Researcher: The target is a protein tyrosine phosphatase family protein from Verrucomicrobiae. Where does the binder sit on it?

Modeller: Along an exposed strand and the helix beside it. The structures are computed, and every effect on binding comes from a calculated interface score rather than a measurement.

Researcher: The target sequence is MSNLEHIRNFLRINDQLATSGMPKPEDFVAMQRSGFEVVINLALPTSDDAVSNEGELVSAQGMTYVHIPVKFEAPQTSDFERFSRMLRACDGQKVFVHCAANFRVSAFVFLHRVRHGADRSVAEQDLTRVWEPDDRWREFLNNSLLGWGLPPLQNNSP

The starting binder, an 82-residue miniprotein, is RTRRFRVLSLDFSDDDDNEVGRVRVVDDDDVVSLRVRFTDLEFDDDGDLDTVTGTTRDDDGDDDDPVTLVRDDNRLVLIIID

Structure prediction before any mutation:
Amino acid sequence: MSNLEHIRNFLRINDQLATSGMPKPEDFVAMQRSGFEVVINLALPTSDDAVSNEGELVSAQGMTYVHIPVKFEAPQTSDFERFSRMLRACDGQKVFVHCAANFRVSAFVFLHRVRHGADRSVAEQDLTRVWEPDDRWREFLNNSLLGWGLPPLQNNSP
Amino acid sequence: RTRRFRVLSLDFSDDDDNEVGRVRVVDDDDVVSLRVRFTDLEFDDDGDLDTVTGTTRDDDGDDDDPVTLVRDDNRLVLIIID
Repeated sequence: MSNLEHIRNFLRINDQLATSGMPKPEDFVAMQRSGFEVVINLALPTSDDAVSNEGELVSAQGMTYVHIPVKFEAPQTSDFERFSRMLRACDGQKVFVHCAANFRVSAFVFLHRVRHGADRSVAEQDLTRVWEPDDRWREFLNNSLLGWGLPPLQNNSP
Repeated sequence: RTRRFRVLSLDFSDDDDNEVGRVRVVDDDDVVSLRVRFTDLEFDDDGDLDTVTGTTRDDDGDDDDPVTLVRDDNRLVLIIID
């Protein structure tokens, strides 16, 4: 919805999934108005812009809140698997996924989509619309892809 | 027995290893908080993901009752068998 597009690094993946950086408290009302049913937060509770009562604000709108803190400097396969499991449990619902800057989220959403058969070039394009992953995140993504027998991300031209 | 609860939230921020989540559910008019360890994925006969399973944790932090997290209509539902 247009009134959510102001959120940092907002990206609509499809009719059922949107991603972004940290929303403000008033954005959760706008999410409900846009038909979102689930909010998944991957940011740490200690993030500078974190909304301290986010779960209460989301629940008060009648949406389901899921909080899976992911350390930006130390992504773990177990974090991704929990995220992917929860996102699969929400199949058919309209889901909003955010962290602080959409860096963690875009990476996890990329892996989720590729593992479940999305067009690889489309998934990569959506990821790189948000950011070019740094060395640590590129390594994490490539280790995951290779573990599934898939080619790693290609380096951009110098 | 089998009890079914509409899920309000799942929060994994309070556990050292992120395996245990705090699940808030609606029980009649009350909000109840449970600690749940989620462990497994179940697939149906067609190979599609069917359920996510786990156990509740009792007051001593030990695994207690089996639970499943399922989708019923357009809502997440926690099922506890005790």

How do they meet?

Modeller: Binder L8, L10 and F12 pair their backbones with target Y65 and H67, while binder loops lie against target R82, R85 and R88. Each step is compared with the incumbent, the best design so far.

Researcher: What about E19M with L76I? Binder loop residue E19 grazes target R82, and L76, in a strand, packs against target A89.

Modeller: The pair ranks about level and is dropped. M19 still grazes target R82, and I76 only brushes target M86 and C90.

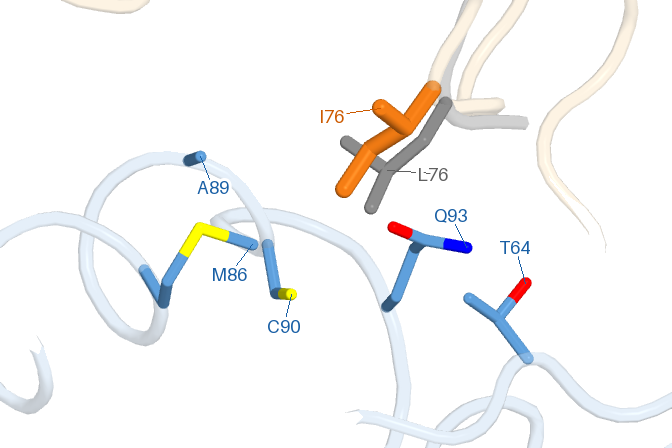
L76I near target M86, A89 and C90, with the old side chain gray, the new one orange and target residues blue. Each close-up shows one of several predicted models, with close polar atoms joined by dashes; a bond that most other predictions lack is treated as absent in the text.

Researcher: N18L? This loop asparagine hydrogen-bonds to the backbone of target P69 and, through its own backbone, to target R82.

Modeller: Predicted affinity is essentially unchanged, so N18 stays. Leucine keeps only the R82 bond, suggesting the P69 bond alone is worth little here.

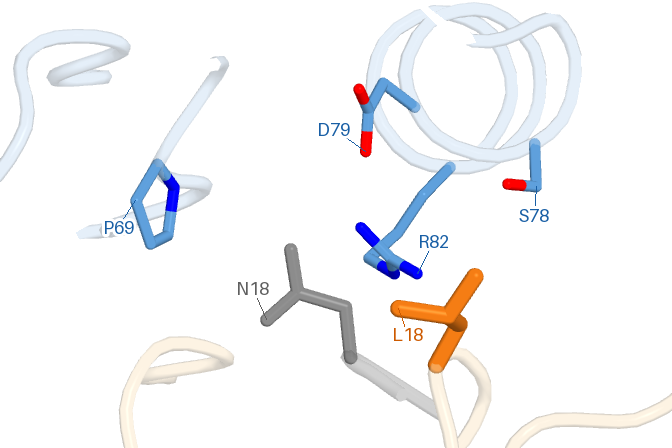
N18L with target P69, S78, D79 and R82.

Researcher: D17P with L41E, both in loops? D17 skims target R82, and L41 rests on target R85.

Modeller: It is a tie by the score, and neither is kept. E41 adds a salt bridge to target R85, but P17 makes no lasting contact and binder N18 loses its R82 bond. Gain and loss may cancel.

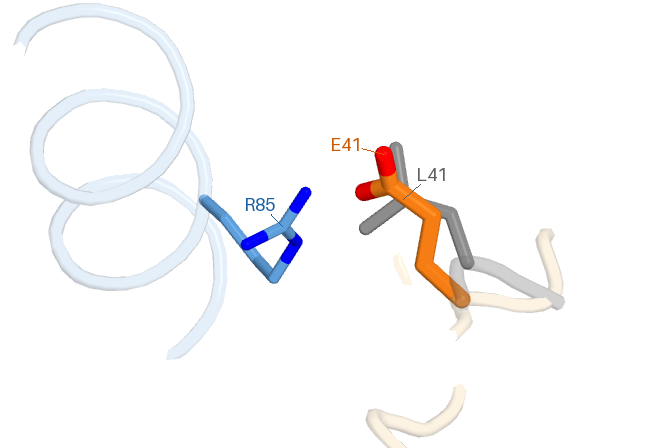
L41E beside target R85.

Researcher: D48K reverses the charge of a loop residue with no stable target contact.

Modeller: The ranking hardly moves, and D48 remains. Lysine just reaches target D91, probably too lightly to matter.

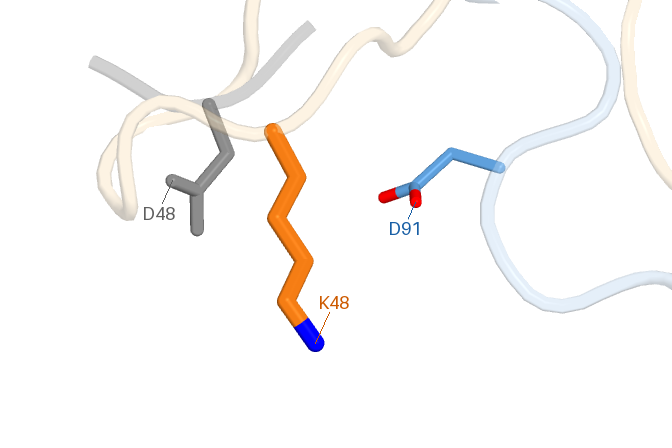
D48K near target D91, with the old binder laid onto the new pose.

Researcher: D11P, in the first strand, where aspartate lies against target H67?

Modeller: That is far inferior by the score, and no reliable pose emerges. Proline probably distorts the strand that pairs with the target.

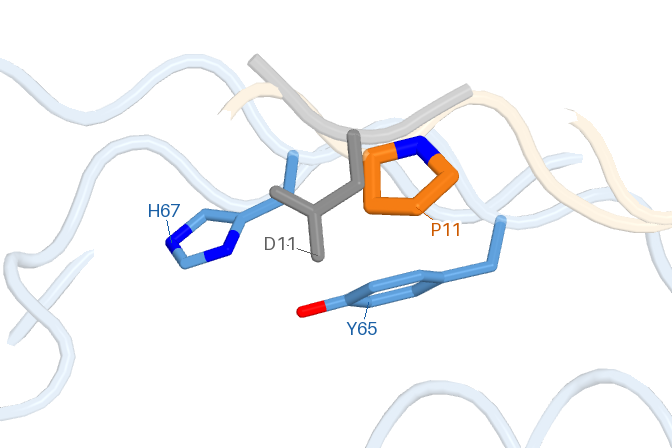
D11P with target Y65 and H67.

Researcher: L8Q with L10I, in the same strand? Both leucines pair with target Y65 through the backbone; L10 also pairs with target H67 and packs against V66.

Modeller: This comes out ahead in the prediction and becomes the incumbent. Those contacts persist, and Q8 now reaches target S59. Glutamine may suit that polar neighbour, though this step cannot separate the substitutions.

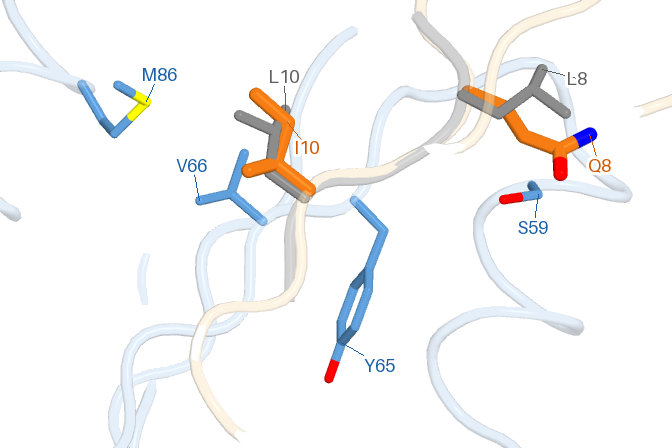
L8Q and L10I with target S59, Y65, V66 and M86.

Researcher: Next door, V7's backbone hydrogen-bonds to target T64. What does V7L do?

Modeller: Predicted affinity is higher, and L7 is carried forward. The longer side chain adds packing against target T64 and may reseat the strand. Binder I10 trades target V66 for M86, binder D11 gains a hydrogen bond to target H67, and binder N18 meets target I68, although binder S13 and L49 lose some packing.

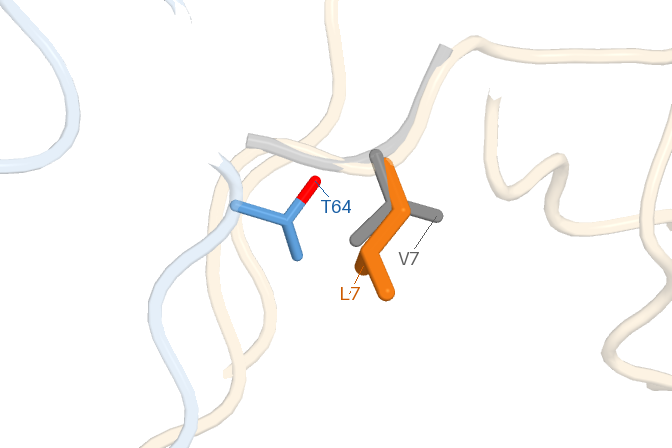
V7L beside target T64.

Researcher: D11F with D50T? D11 has that bond to target H67, and loop residue D50 leans on target R88.

Modeller: The pair ranks much worse. F11 packs against target Y65 and H67 without the hydrogen bond, and T50 lets go of the target. Either loss could be responsible.

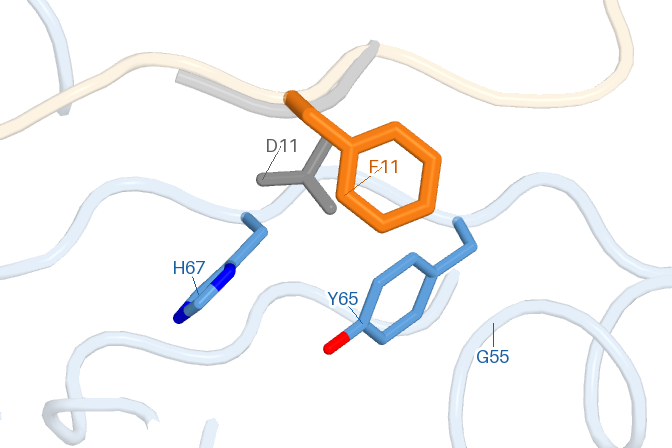
D11F with target G55, Y65 and H67.

Researcher: D16T changes a loop residue that has no settled contact with the target.

Modeller: It is superior by the score and joins the incumbent. T16 has no settled contact either, but binder S13 now meets target P45, and binder L41 meets target S78 and E81. An indirect loop adjustment is plausible; the contacts give no direct explanation.

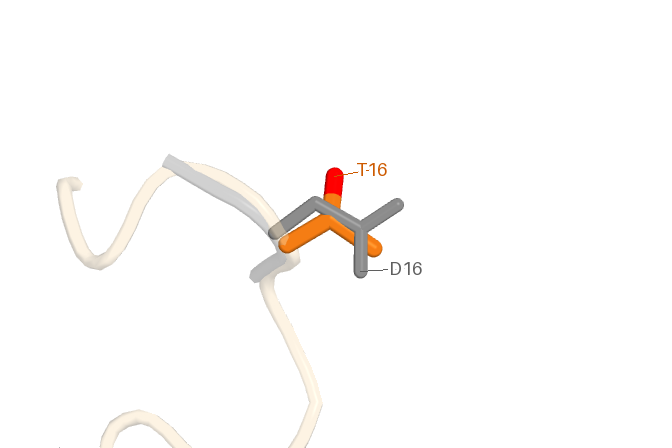
D16T, with no target residue near enough to draw.

Researcher: S13I with N18L? Loop residue S13 touches target P45. N18 by now packs against target I68 and hydrogen-bonds to target P69, D79 and R82.

Modeller: Together they fall far behind in the prediction. I13 comes away from the target, L18 only brushes target R82, and binder F38 and D40 lose their bonds to that arginine. The blame cannot be divided yet.

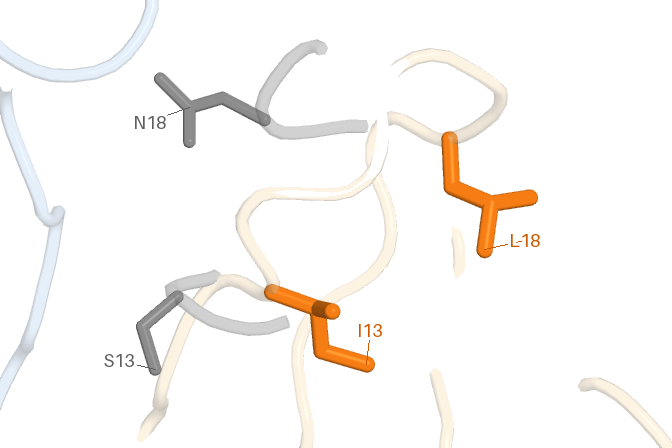
S13I and N18L, with the old binder laid onto the new pose and no target residue near enough to draw.

Researcher: N18Y, putting an aromatic ring among those same contacts?

Modeller: Predicted affinity is much lower. Tyrosine lies against target P69 and keeps the backbone bond to R82, but the bonds to P69 and D79 vanish. It seemingly cannot reproduce the small amide's geometry.

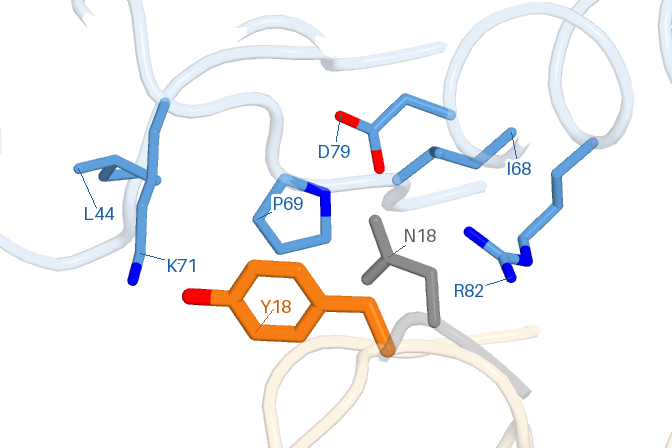
N18Y with target I68, P69, D79 and R82.

Researcher: And N18L alone, now that the asparagine also engages target I68 and D79?

Modeller: This time it ranks far worse. Only its backbone bond to target R82 survives, and new salt bridges from binder E19 to target R82 and R85 do not compensate. Asparagine probably has more to lose than it did in the starting design.

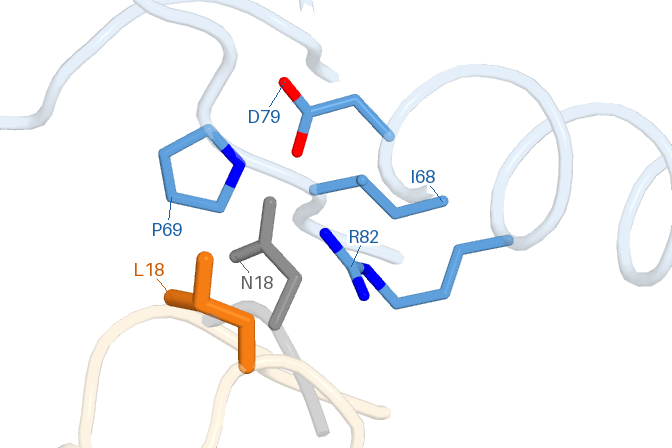
N18L with target I68, P69, D79 and R82.

Researcher: D48K on this incumbent, where D48's backbone hydrogen-bonds to target R85?

Modeller: It is heavily inferior by the score, and K48 holds no contact. Lysine has the same backbone, so the loop presumably shifts, perhaps repelled by the arginines it now sits closer to.

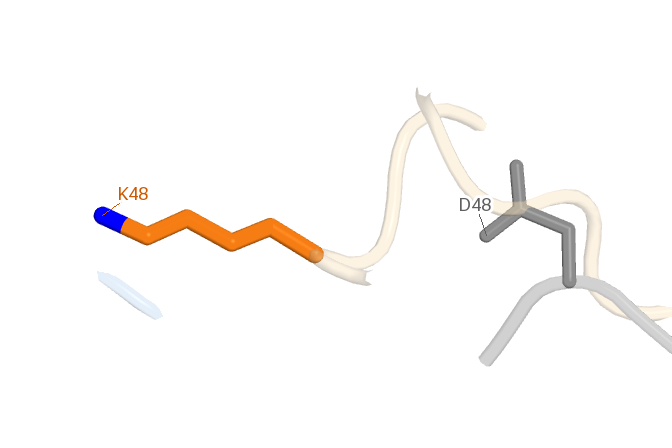
D48K, with the old binder laid onto the new pose and no target residue near enough to draw.

Researcher: D11T offers a small polar replacement for the aspartate bonded to target H67.

Modeller: It comes out far behind in the prediction. Threonine packs against H67 but loses the hydrogen bond, as phenylalanine does, which suggests that packing is not enough here.

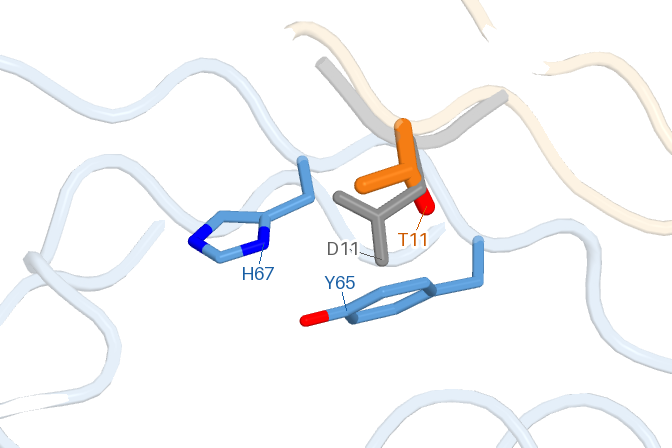
D11T with target Y65 and H67.

Researcher: F12K? Just past the strand, F12 pairs with the backbone of target H67 and packs against target I68 and R82.

Modeller: Predicted affinity drops sharply, with no trustworthy pose. The likely cause is replacing a hydrophobic anchor with a positive charge beside an arginine.

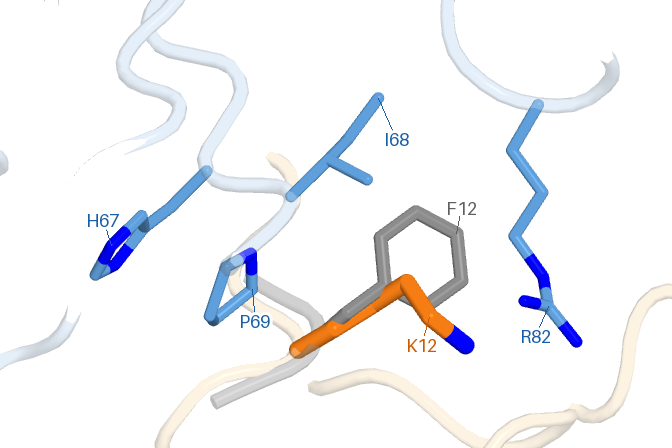
F12K with target H67, I68, P69 and R82.

Researcher: N18L with T53I? N18 has its bonds around target P69 and D79, while strand residue T53 has no regular target contact.

Modeller: The combination ranks much worse. I53 makes no contact either, and L18 again keeps only its bond to target R82. N18L alone could account for the result.

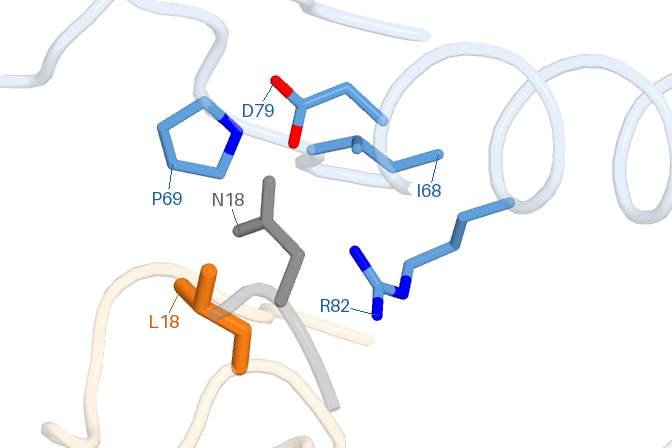
N18L with target I68, P69, D79 and R82.

Researcher: S13I by itself, where serine touches target P45?

Modeller: By the score it is far inferior. Isoleucine touches more, packing against target P45, H67 and P69, yet binder L7, I10 and N18 each lose a contact. Its bulk may lever the strand out of position.

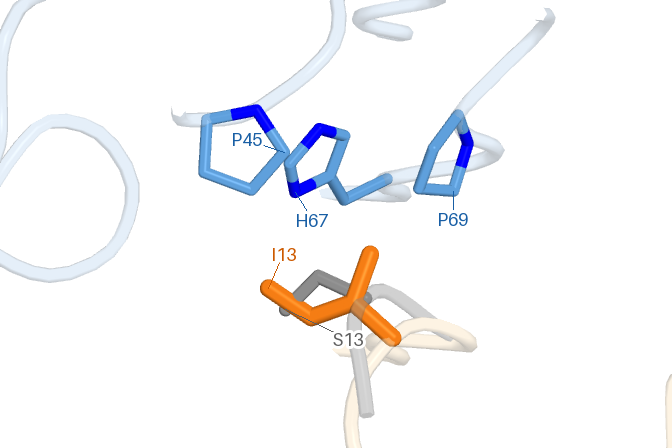
S13I with target P45, H67 and P69.

Researcher: D11T and D48K together, changing the residues bonded to target H67 and R85?

Modeller: Predicted affinity is far lower, as with each separately on this incumbent. Both bonds disappear, and neither substitution rescues the other.

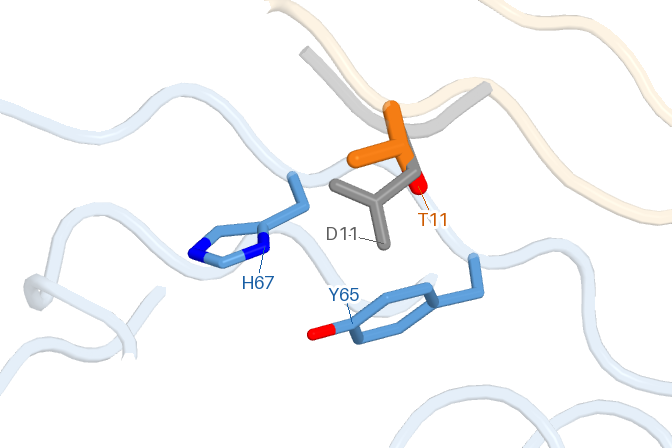
D11T with target Y65 and H67.

Researcher: Q8L restores the original leucine, where glutamine touches target S59 and pairs with Y65.

Modeller: It trails by a wide margin in the prediction. The pairing holds, but the S59 contact goes, as do the bonds from binder L7 to target T64 and binder N18 to target P69. Q8 therefore matters in this background; I10's own contribution remains untested.

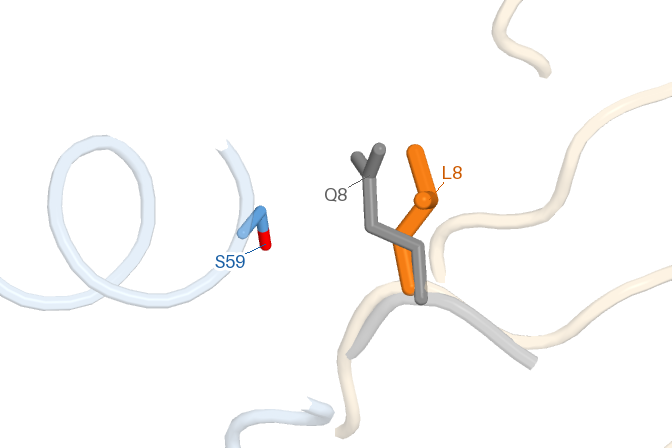
Q8L beside target S59.

Researcher: Which design is best overall?

Modeller: The one carrying V7L, L8Q, L10I and D16T. It ranks far better than the start, with a confidently predicted interface. Its sequence is RTRRFRLQSIDFSDDTDNEVGRVRVVDDDDVVSLRVRFTDLEFDDDGDLDTVTGTTRDDDGDDDDPVTLVRDDNRLVLIIID

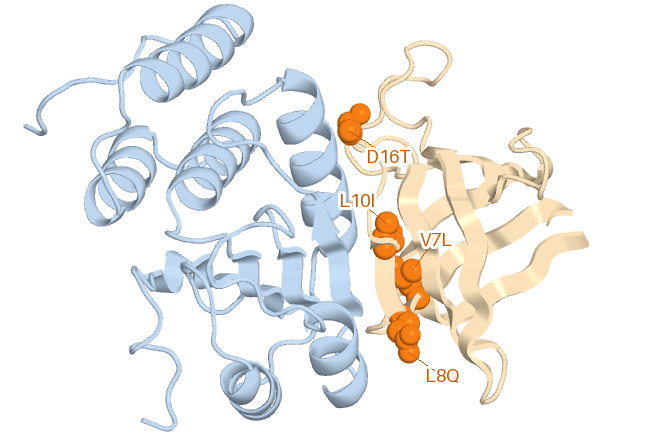
The whole final complex, with the target pale blue, the binder pale orange and the side chains that differ from the start as orange spheres.

Researcher: What does this target want from a binder?

Modeller: The predictions favor an undistorted strand paired along target T64 to H67. On the binder, that strand and its adjoining loop do best with leucine at 7, glutamine at 8 toward target S59, a hydrophobic residue at 10, and aspartate at 11 bonding to target H67. Phenylalanine at 12 anchors against target I68 and R82, a small serine suits 13, and asparagine at 18 links target P69 and D79. Threonine is preferred over aspartate at 16, apparently indirectly.

Along the target's helix, the best model sets binder D40 and D50 against target R82, R85 and R88, with binder L41 and V52 supplying packing. The predictions disfavor proline at 11, lysine at 12 or 48, and trading the polar residues at 8, 11, 13 or 18 for hydrophobic bulk. They also warn that a substitution tolerated early can become costly once its position is more engaged.